Scientist: A leucine on a helix of the target, a chemotaxis protein, sits against the first helix of a 92-residue minibinder.

The target is MAPVIITGESGSGKELAAREIHTSSARSDKPFIAVNCGAIPETLMEAEFFGYRKGAFTGAADDRDGFFQAANGGTLMLDEVADLPLPMQVKLLRAIQERRVRKVGATVEEAVDKKDAFARICITV

The starting binder is SEEEEEEEKVEKIYYTMLIMIVLVYMSLDDEEEEMDEETFERFKRELKGHLDDVARLIRKYKAGEITAEEFSREMERKRKDIKKLFIAIINQ

Predicted starting complex, target first:
């Protein structure tokens, strides 16, 4: 499933376009997760994107999935990816390139055996 | 500091472009079976050329050969070029 790159001015309906691409695709019955990269507090961002293991930090009472796991088999739209803090952009690049996600506090990356199990990535720039 | 903020902005532009380029490589791989070998190799060469250009731009900035403003302008031109290539790949 080919990734999607959406460009255009603010208010151009980029999220609506990404949703239409998803609903018209072979993954239409799978999750569509839209993330506004500028709206997530920086201190929560890594855990929100990648999930975490129980005990990864104070307050991590249970294992929890992040956006990548929630979008597995479906579509992950990343609105305004340029707004991500630099460390997050580096981690995002690695995850997309390798199609692998490591939860915070984990020592083993979760591998995706099939290309269509890893989320289809839509970005806006 | 203002210098640290500028350098961070430049690095963000650079990594956003790398993310974009990786996504275009993935699209090219997905479309390979739908295109002849000559077309695939041409797109691959063009994409590599863009990656090399982006690498040169960040090196020039870090070497002080271009300003952050020049870097941003050249990267915006590159973004448009890469978008054009992406559209050509998915529409071939």
């Amino acid at each position: 499933m080919a990734p999607v790159i959406i460009t255009g001015e603010s208010g151009s309906g980029k999220e609506l376009a990404a949703r239409e691409i998803h609903t018209s695709s072979a993954r239409s019955d799978k999750p569509f997760i839209a993330v506004n990269c500028g709206a997530i507090p920086e201190t929560l961002m890594e855990a929100e994107f990648f999930g975490y293991r129980k005990g990864a930090f104070t307050g991590a009472a249970d294992d929890r999935d992040g956006f990548f796991q929630a979008a597995n088999g479906g579509t992950l739209m990343l609105d305004e990816v340029a707004d991500l803090p630099l460390p997050m952009q580096v981690k995002l690049l690695r995850a997309i390139q390798e199609r692998r996600v490591r939860k915070v506090g984990a020592t083993v990356e979760e591998a995706v055996d099939k290309k269509d199990a890893f989320a289809r990535i839509c970005i806006t720039v | 500091s203002e210098e640290e903020e500028e350098e961070e902005k430049v690095e963000k532009i650079y990594y956003t472009m790398l993310i974009m380029i990786v996504l275009v490589y993935m699209s090219l791989d997905d479309e390979e079976e739908e295109m002849d070998e000559e077309t695939f190799e041409r797109f691959k060469r063009e994409l590599k050329g863009h990656l090399d250009d982006v690498a040169r731009l960040i090196r020039k900035y870090k070497a002080g050969e271009i300003t952050a403003e020049e870097f941003s302008r050249e990267m915006e031109r590159k973004r448009k070029d890469i978008k054009k290539l992406f559209i050509a790949i998915i529409n071939q």

Colleague: That is the target's L93. Binder helix 1 runs past it toward the target's strands and N-terminus, where helix 3 joins in. These structures and binding effects are model predictions, so experiments might show something different.

Scientist: The first step makes binder edits E8R, E11Y, I19M and M26L in helix 1. On the target, E8 grazes L86, E11 packs against it, I19 meets L92 and L93, and M26 meets P3. Predicted verdict?

Colleague: Strongly detrimental, with no reliable pose. Methionine may fit those leucines less well than branched isoleucine, but any edit could be responsible.

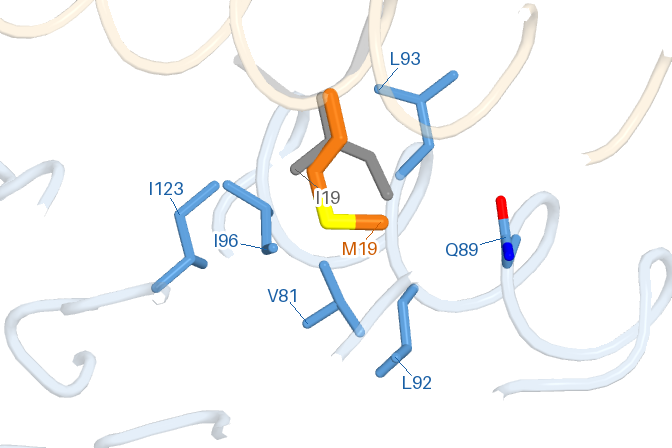
I19M near target L92 and L93, with the old side chain gray, the new one orange and target residues blue. Dashes in these pictures mark polar contacts in a single prediction; the text counts only contacts that most of the models share.

Scientist: M20 in helix 1 and F86 in helix 3 both rest on the target's I5. Predicted gain, loss or no change from M20Q and F86H?

Colleague: A large loss, and the placement becomes uncertain. Making both partners of a hydrophobic strand residue more polar may cost too much.

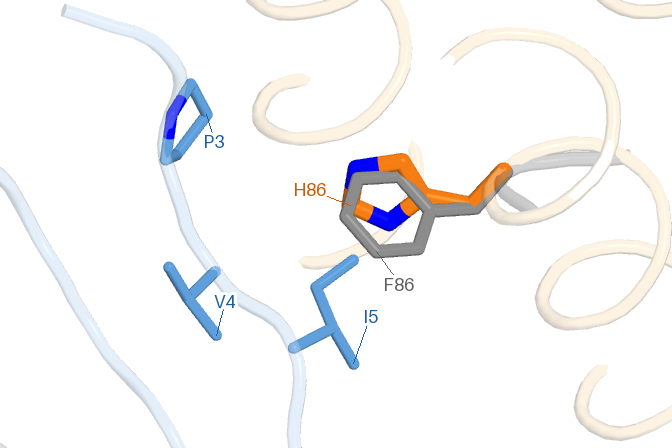
F86H, overlaid on the earlier pose, near target P3, V4 and I5.

Scientist: T16 touches target A82 and hydrogen-bonds to Q89, while R79 in helix 3 brushes target V125. Explain whether T16I with R79H gains or loses predicted affinity.

Colleague: It loses heavily and has no dependable pose. Isoleucine lacks threonine's hydroxyl, so weaker hydrogen bonding to Q89 is one possible cause.

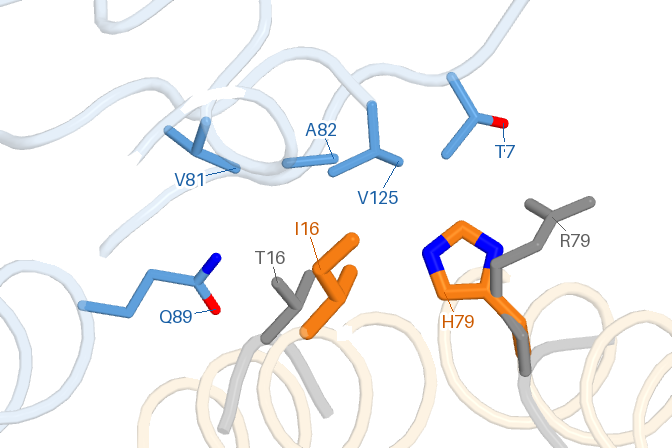
T16I and R79H near target A82, Q89 and V125.

Scientist: K12 lies against target P85 and Q89, and K83 in helix 3 hydrogen-bonds to target T7. If K12H and K83Y were the only differences, would predicted binding remain the same?

Colleague: No, it would decrease. The pose is unresolved, though rings may be poor substitutes for flexible lysines here.

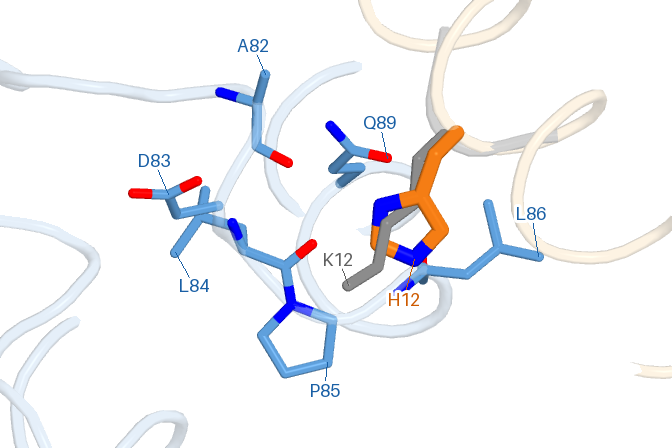
K12H near target P85, L86 and Q89.

Scientist: Now L18V, I19V, M26S and K83E. On the target, L18 touches L93, I19 touches L92 and L93, M26 touches P3, and K83 bonds to T7. Is tighter binding predicted?

Colleague: No, much weaker, without a trustworthy pose. The shorter side chains may leave gaps, and the charge reversal at 83 could also matter.

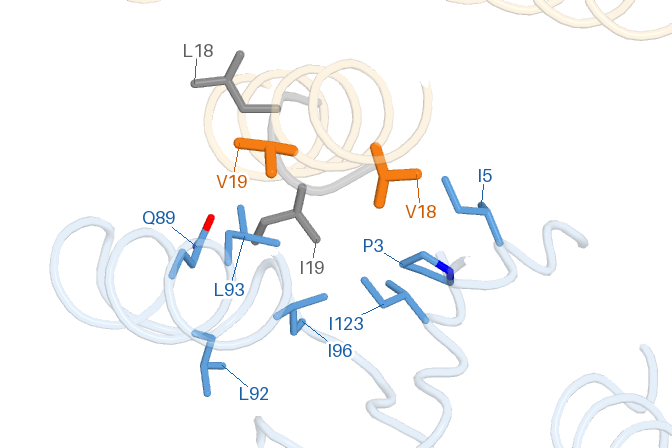
I19V and L18V near target L92 and L93.

Scientist: E11 sits on target L86, L18 on L93, V22 on L93 and Q97, and K83 on T7. Predicted verdict on E11Q, L18E, V22P and K83R?

Colleague: Very detrimental, and no clear placement emerges. Proline in the middle of helix 1 is a natural suspect, since it breaks backbone hydrogen bonding.

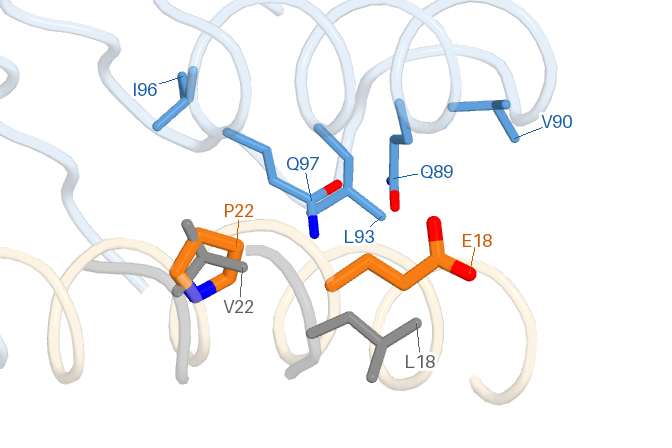
V22P and L18E, overlaid on the earlier pose, near target L93 and Q97.

Scientist: I19 and V22 share target L93, also reaching L92 and Q97 respectively. Gain, loss or no change expected from I19L with V22I?

Colleague: A large loss, again with an uncertain pose. Both edits stay hydrophobic, which suggests that shape matters here. The starting design is still the incumbent.

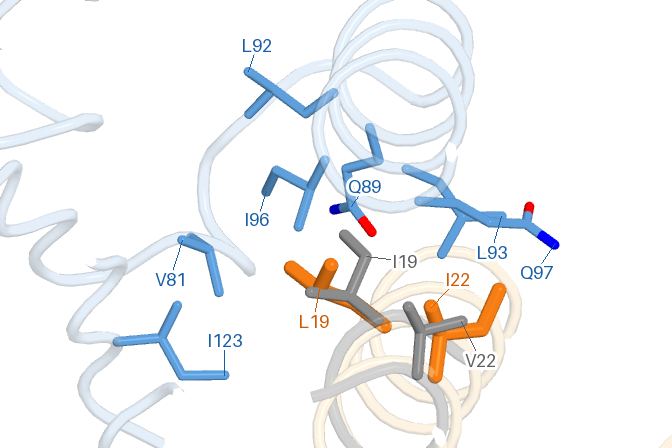
I19L and V22I near target L92, L93 and Q97.

Scientist: E8 skims target L86, and V22 lies against L93 and Q97. Does E8N with V22E gain or lose predicted affinity?

Colleague: It gains substantially and becomes the incumbent. N8 still only skims L86. E22 keeps valine's partners and adds target I96, which binder L23 now touches too. Glutamate may lay its carbons along the helix while leaving its charge in water, though N8 could contribute.

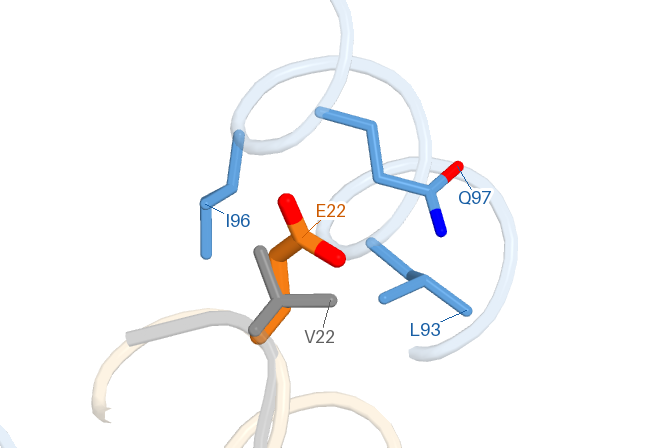
V22E near target L93, I96 and Q97.

Scientist: I19 now touches target Q89, L92 and L93, while R79 grazes T7 and V125. With I19A and R79L, would modelled binding stay the same?

Colleague: No, it would fall sharply, leaving no credible pose. Alanine probably leaves a hollow at the center of the interface, although R79L is not cleared.

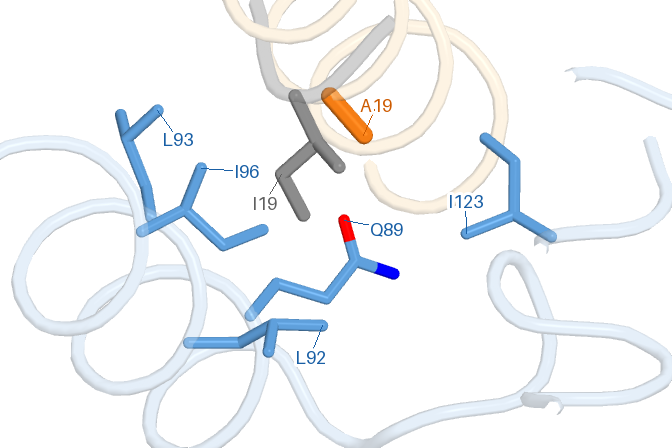
I19A, overlaid on the earlier pose, near target Q89, L92 and L93.

Scientist: E22 contacts target L93, I96 and Q97, and K83 bonds to T7. Is the E22V, K83R variant predicted to bind more tightly?

Colleague: No, far more weakly. Valine gives up I96, while arginine keeps the T7 hydrogen bond. That points toward glutamate mattering at 22, without isolating it.

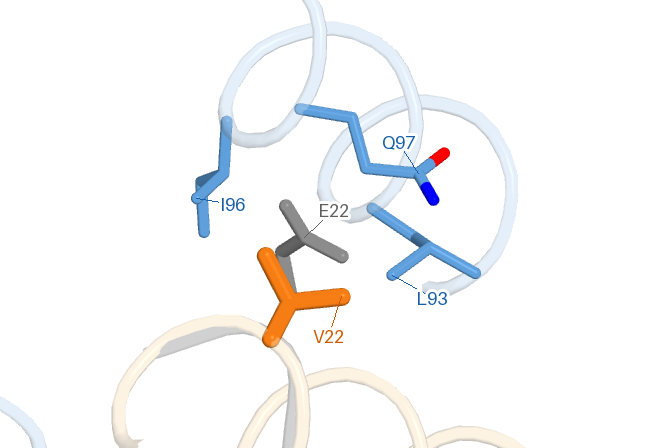
E22V near target L93, I96 and Q97.

Scientist: L23 in helix 1 nestles among target P3, I5, I96, I121 and I123, and K83 bonds to T7. Predicted verdict on L23F and K83I?

Colleague: Detrimental. F23 adds target V4, and binder M20 and R79 engage V125, but I83 cannot hydrogen-bond to T7 and E22 leaves I96. The ring may crowd the pocket, or the lost bond may outweigh the extra packing.

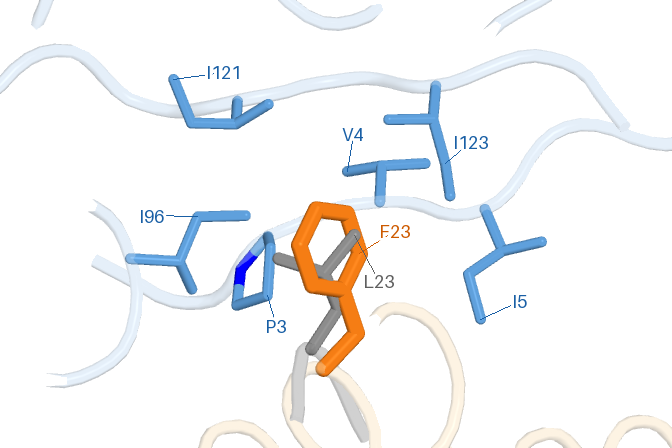
L23F near target P3, V4, I5, I96, I121 and I123.

Scientist: Late in helix 1, S27 brushes target A2 and P3, and D30 hydrogen-bonds to the backbone of M1 and A2. Predicted gain, loss or no change from S27R and D30N?

Colleague: Loss. R27 packs against A2 and P3 and bonds to the P3 backbone, but N30 keeps only packing on A2, and binder Y15 slips off target Q89. The long arginine may shift the helix.

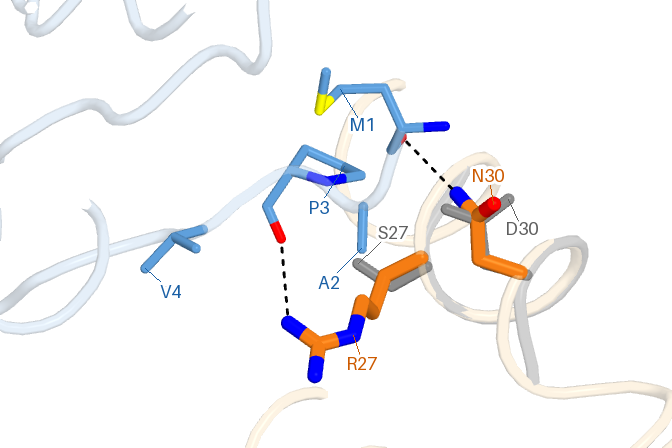
D30N and S27R near target M1, A2 and P3.

Scientist: Take E22, on target L93, I96 and Q97, and D30, bonded to the target's N-terminal backbone. Explain how E22F with D30Y changes predicted affinity.

Colleague: It loses a great deal. F22 misses I96, and Y30 rests on M1 and A2 without hydrogen bonds, though binder S27 settles against P3. Both edits remove a negative charge and add bulk, and either change might be unwelcome.

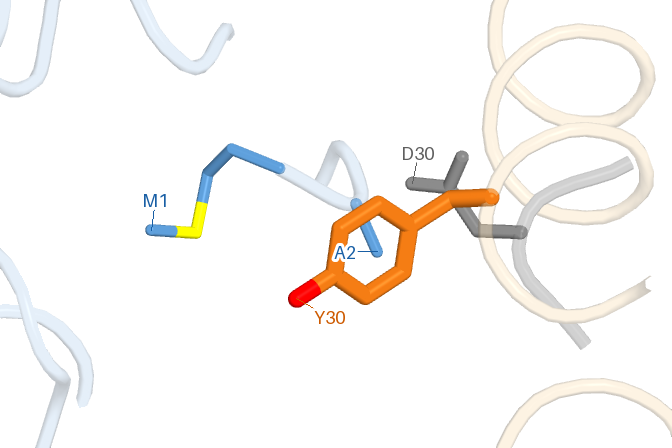
D30Y near target M1 and A2.

Scientist: N8 grazes target L86, and M26 packs against P3. If N8I and M26Q were the only differences, would predicted binding remain the same?

Colleague: No, it would increase, so this becomes the incumbent. I8 has no lasting target contact. Q26 keeps P3 and hydrogen-bonds to the backbone of target I96, plausibly anchoring this edge. E22 loses I96, so that contact appears dispensable.

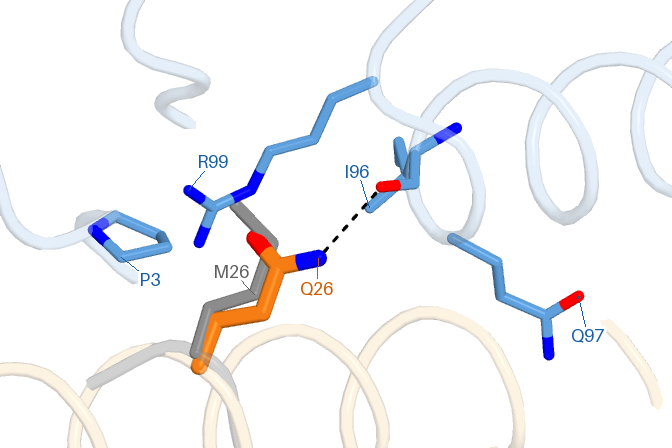
M26Q near target P3 and I96.

Scientist: K12 now rests on target L86, and V24 in helix 1 just reaches I5. Do K12E and V24L give tighter predicted binding?

Colleague: No, it is essentially unchanged, and the incumbent stays. E12 adds a bond to the L86 backbone, and L24 grazes target V4. Binder L23 trades P3 and I5 for V4, Q26 leaves P3, and binder E31 and F86 pick up M1 and P3 respectively. These exchanges may cancel out.

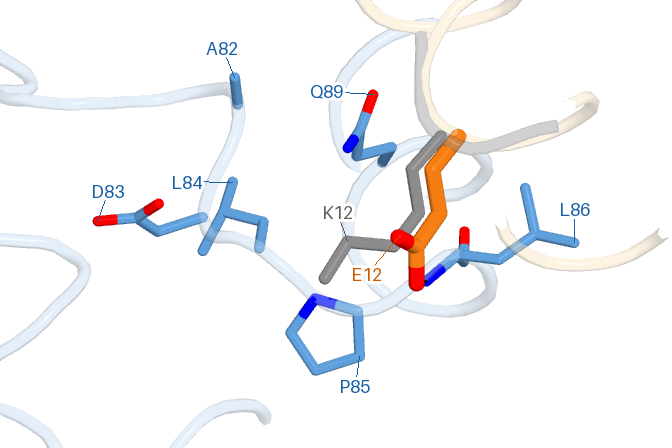
K12E near target P85, L86 and Q89.

Scientist: L18 touches target L93, while Q26 touches P3 and bonds to the I96 backbone. Predicted verdict on L18Y and Q26M?

Colleague: Strongly detrimental. Y18 stays on L93, and M26 meets target P3 and R99 but cannot make the hydrogen bond. Binder E22 regains I96, while T16 leaves A82. This fits a useful amide at 26, though tyrosine may share the blame.

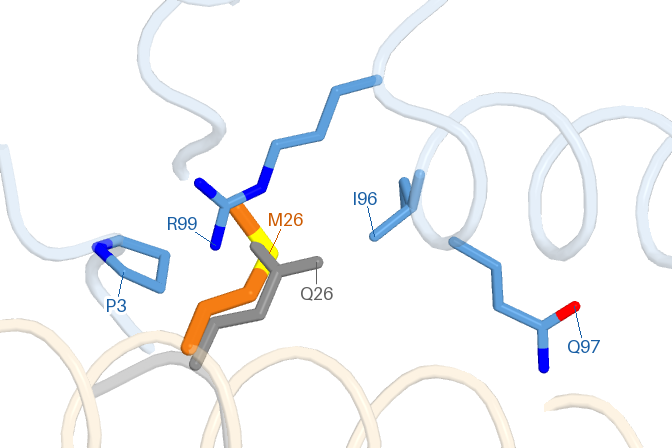
Q26M near target P3, I96 and R99.

Scientist: Next are V10A, D30A, R79K and F86H. V10 has no stable target contact. On the target, D30 bonds to the A2 backbone, R79 brushes T7 and V125, and F86 covers V4 and I5. Predicted gain, loss or no change?

Colleague: Gain, and all four edits enter the incumbent. A10 remains out of contact, A30 rests on A2, K79 packs against V125, and H86 keeps V4 and I5. Binder K83 moves its hydrogen bond from T7 to the I5 backbone, perhaps seating helix 3 better. No single edit earns the credit, but the bond from D30 appears optional, and H86 is tolerated here, with M20 retained.

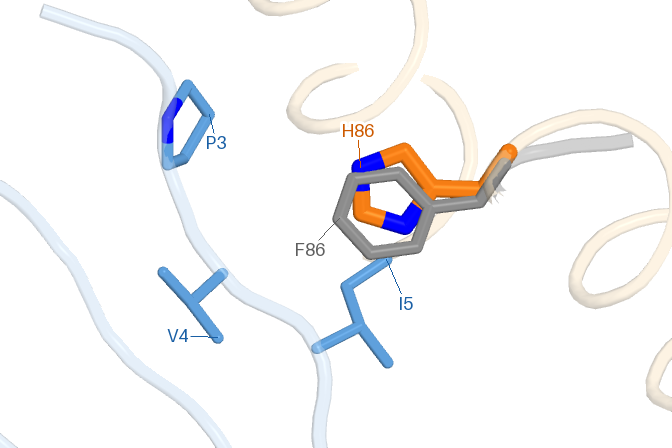
F86H near target P3, V4 and I5.

Scientist: On the target, E11 touches L86, Y15 spans L86, Q89, V90 and L93, L18 touches L93, and H86 covers V4 and I5. Does combining E11Q, Y15A, L18F and H86M gain or lose predicted affinity?

Colleague: It loses affinity. Q11 and M86 keep their partners, but A15 reaches only Q89, F18 hardly meets L93, and K83 loses its backbone bond. Uncovering the target's hydrophobic helix face is a likely cost.

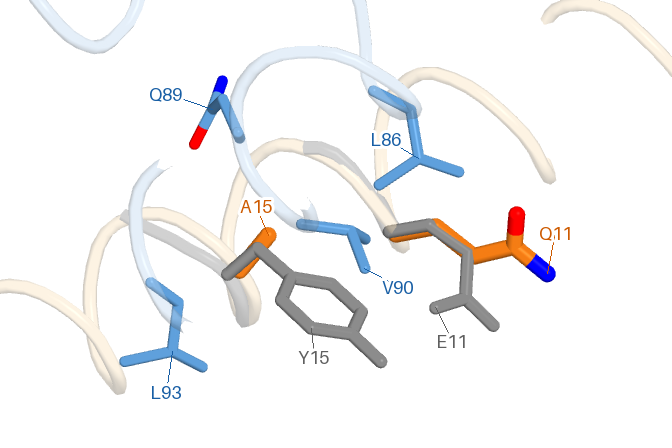
Y15A and E11Q near target L86, Q89, V90 and L93.

Scientist: Which design is best overall?

Colleague: The incumbent, carrying E8I, V10A, V22E, M26Q, D30A, R79K and F86H. It is predicted to bind far better than the start, with a confidently modelled interface.

Its sequence is SEEEEEEIKAEKIYYTMLIMIELVYQSLDAEEEEMDEETFERFKRELKGHLDDVARLIRKYKAGEITAEEFSREMERKKKDIKKLHIAIINQ

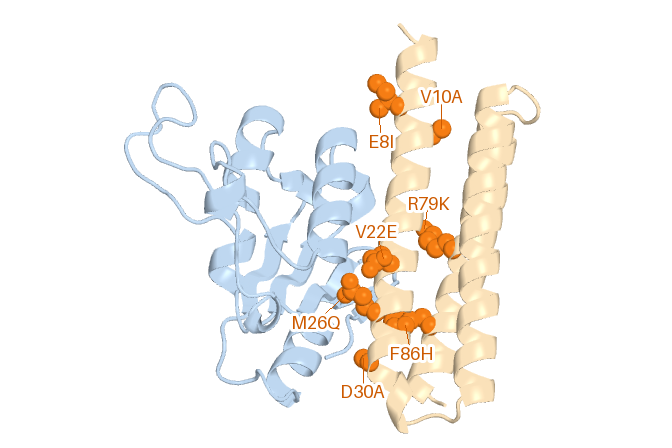
The final complex, with the target pale blue, the binder pale orange and side chains that differ from the start as orange spheres.

Scientist: So what does this target want from a binder?

Colleague: The predictions favor a closely fitted hydrophobic stripe on helix 1. Binder Y15, L18 and I19 cover the target helix around L93, M20 meets I5, and L23 sits between that helix and the strands. They favor polar side chains along its border: T16 bonding to target Q89, glutamate at 22 beside Q97, and glutamine at 26 reaching the I96 backbone. On helix 3, they favor lysine at 83 for hydrogen bonding, with K79 and H86 lying against the target's C-terminus and first strand.

They disfavor variants that reshape I19, shrink Y15, put proline in helix 1, return 22 or 26 to hydrophobic residues, or add aromatic bulk at 18, 23 or 30. Every edit came with others, so these preferences remain inferences from combinations.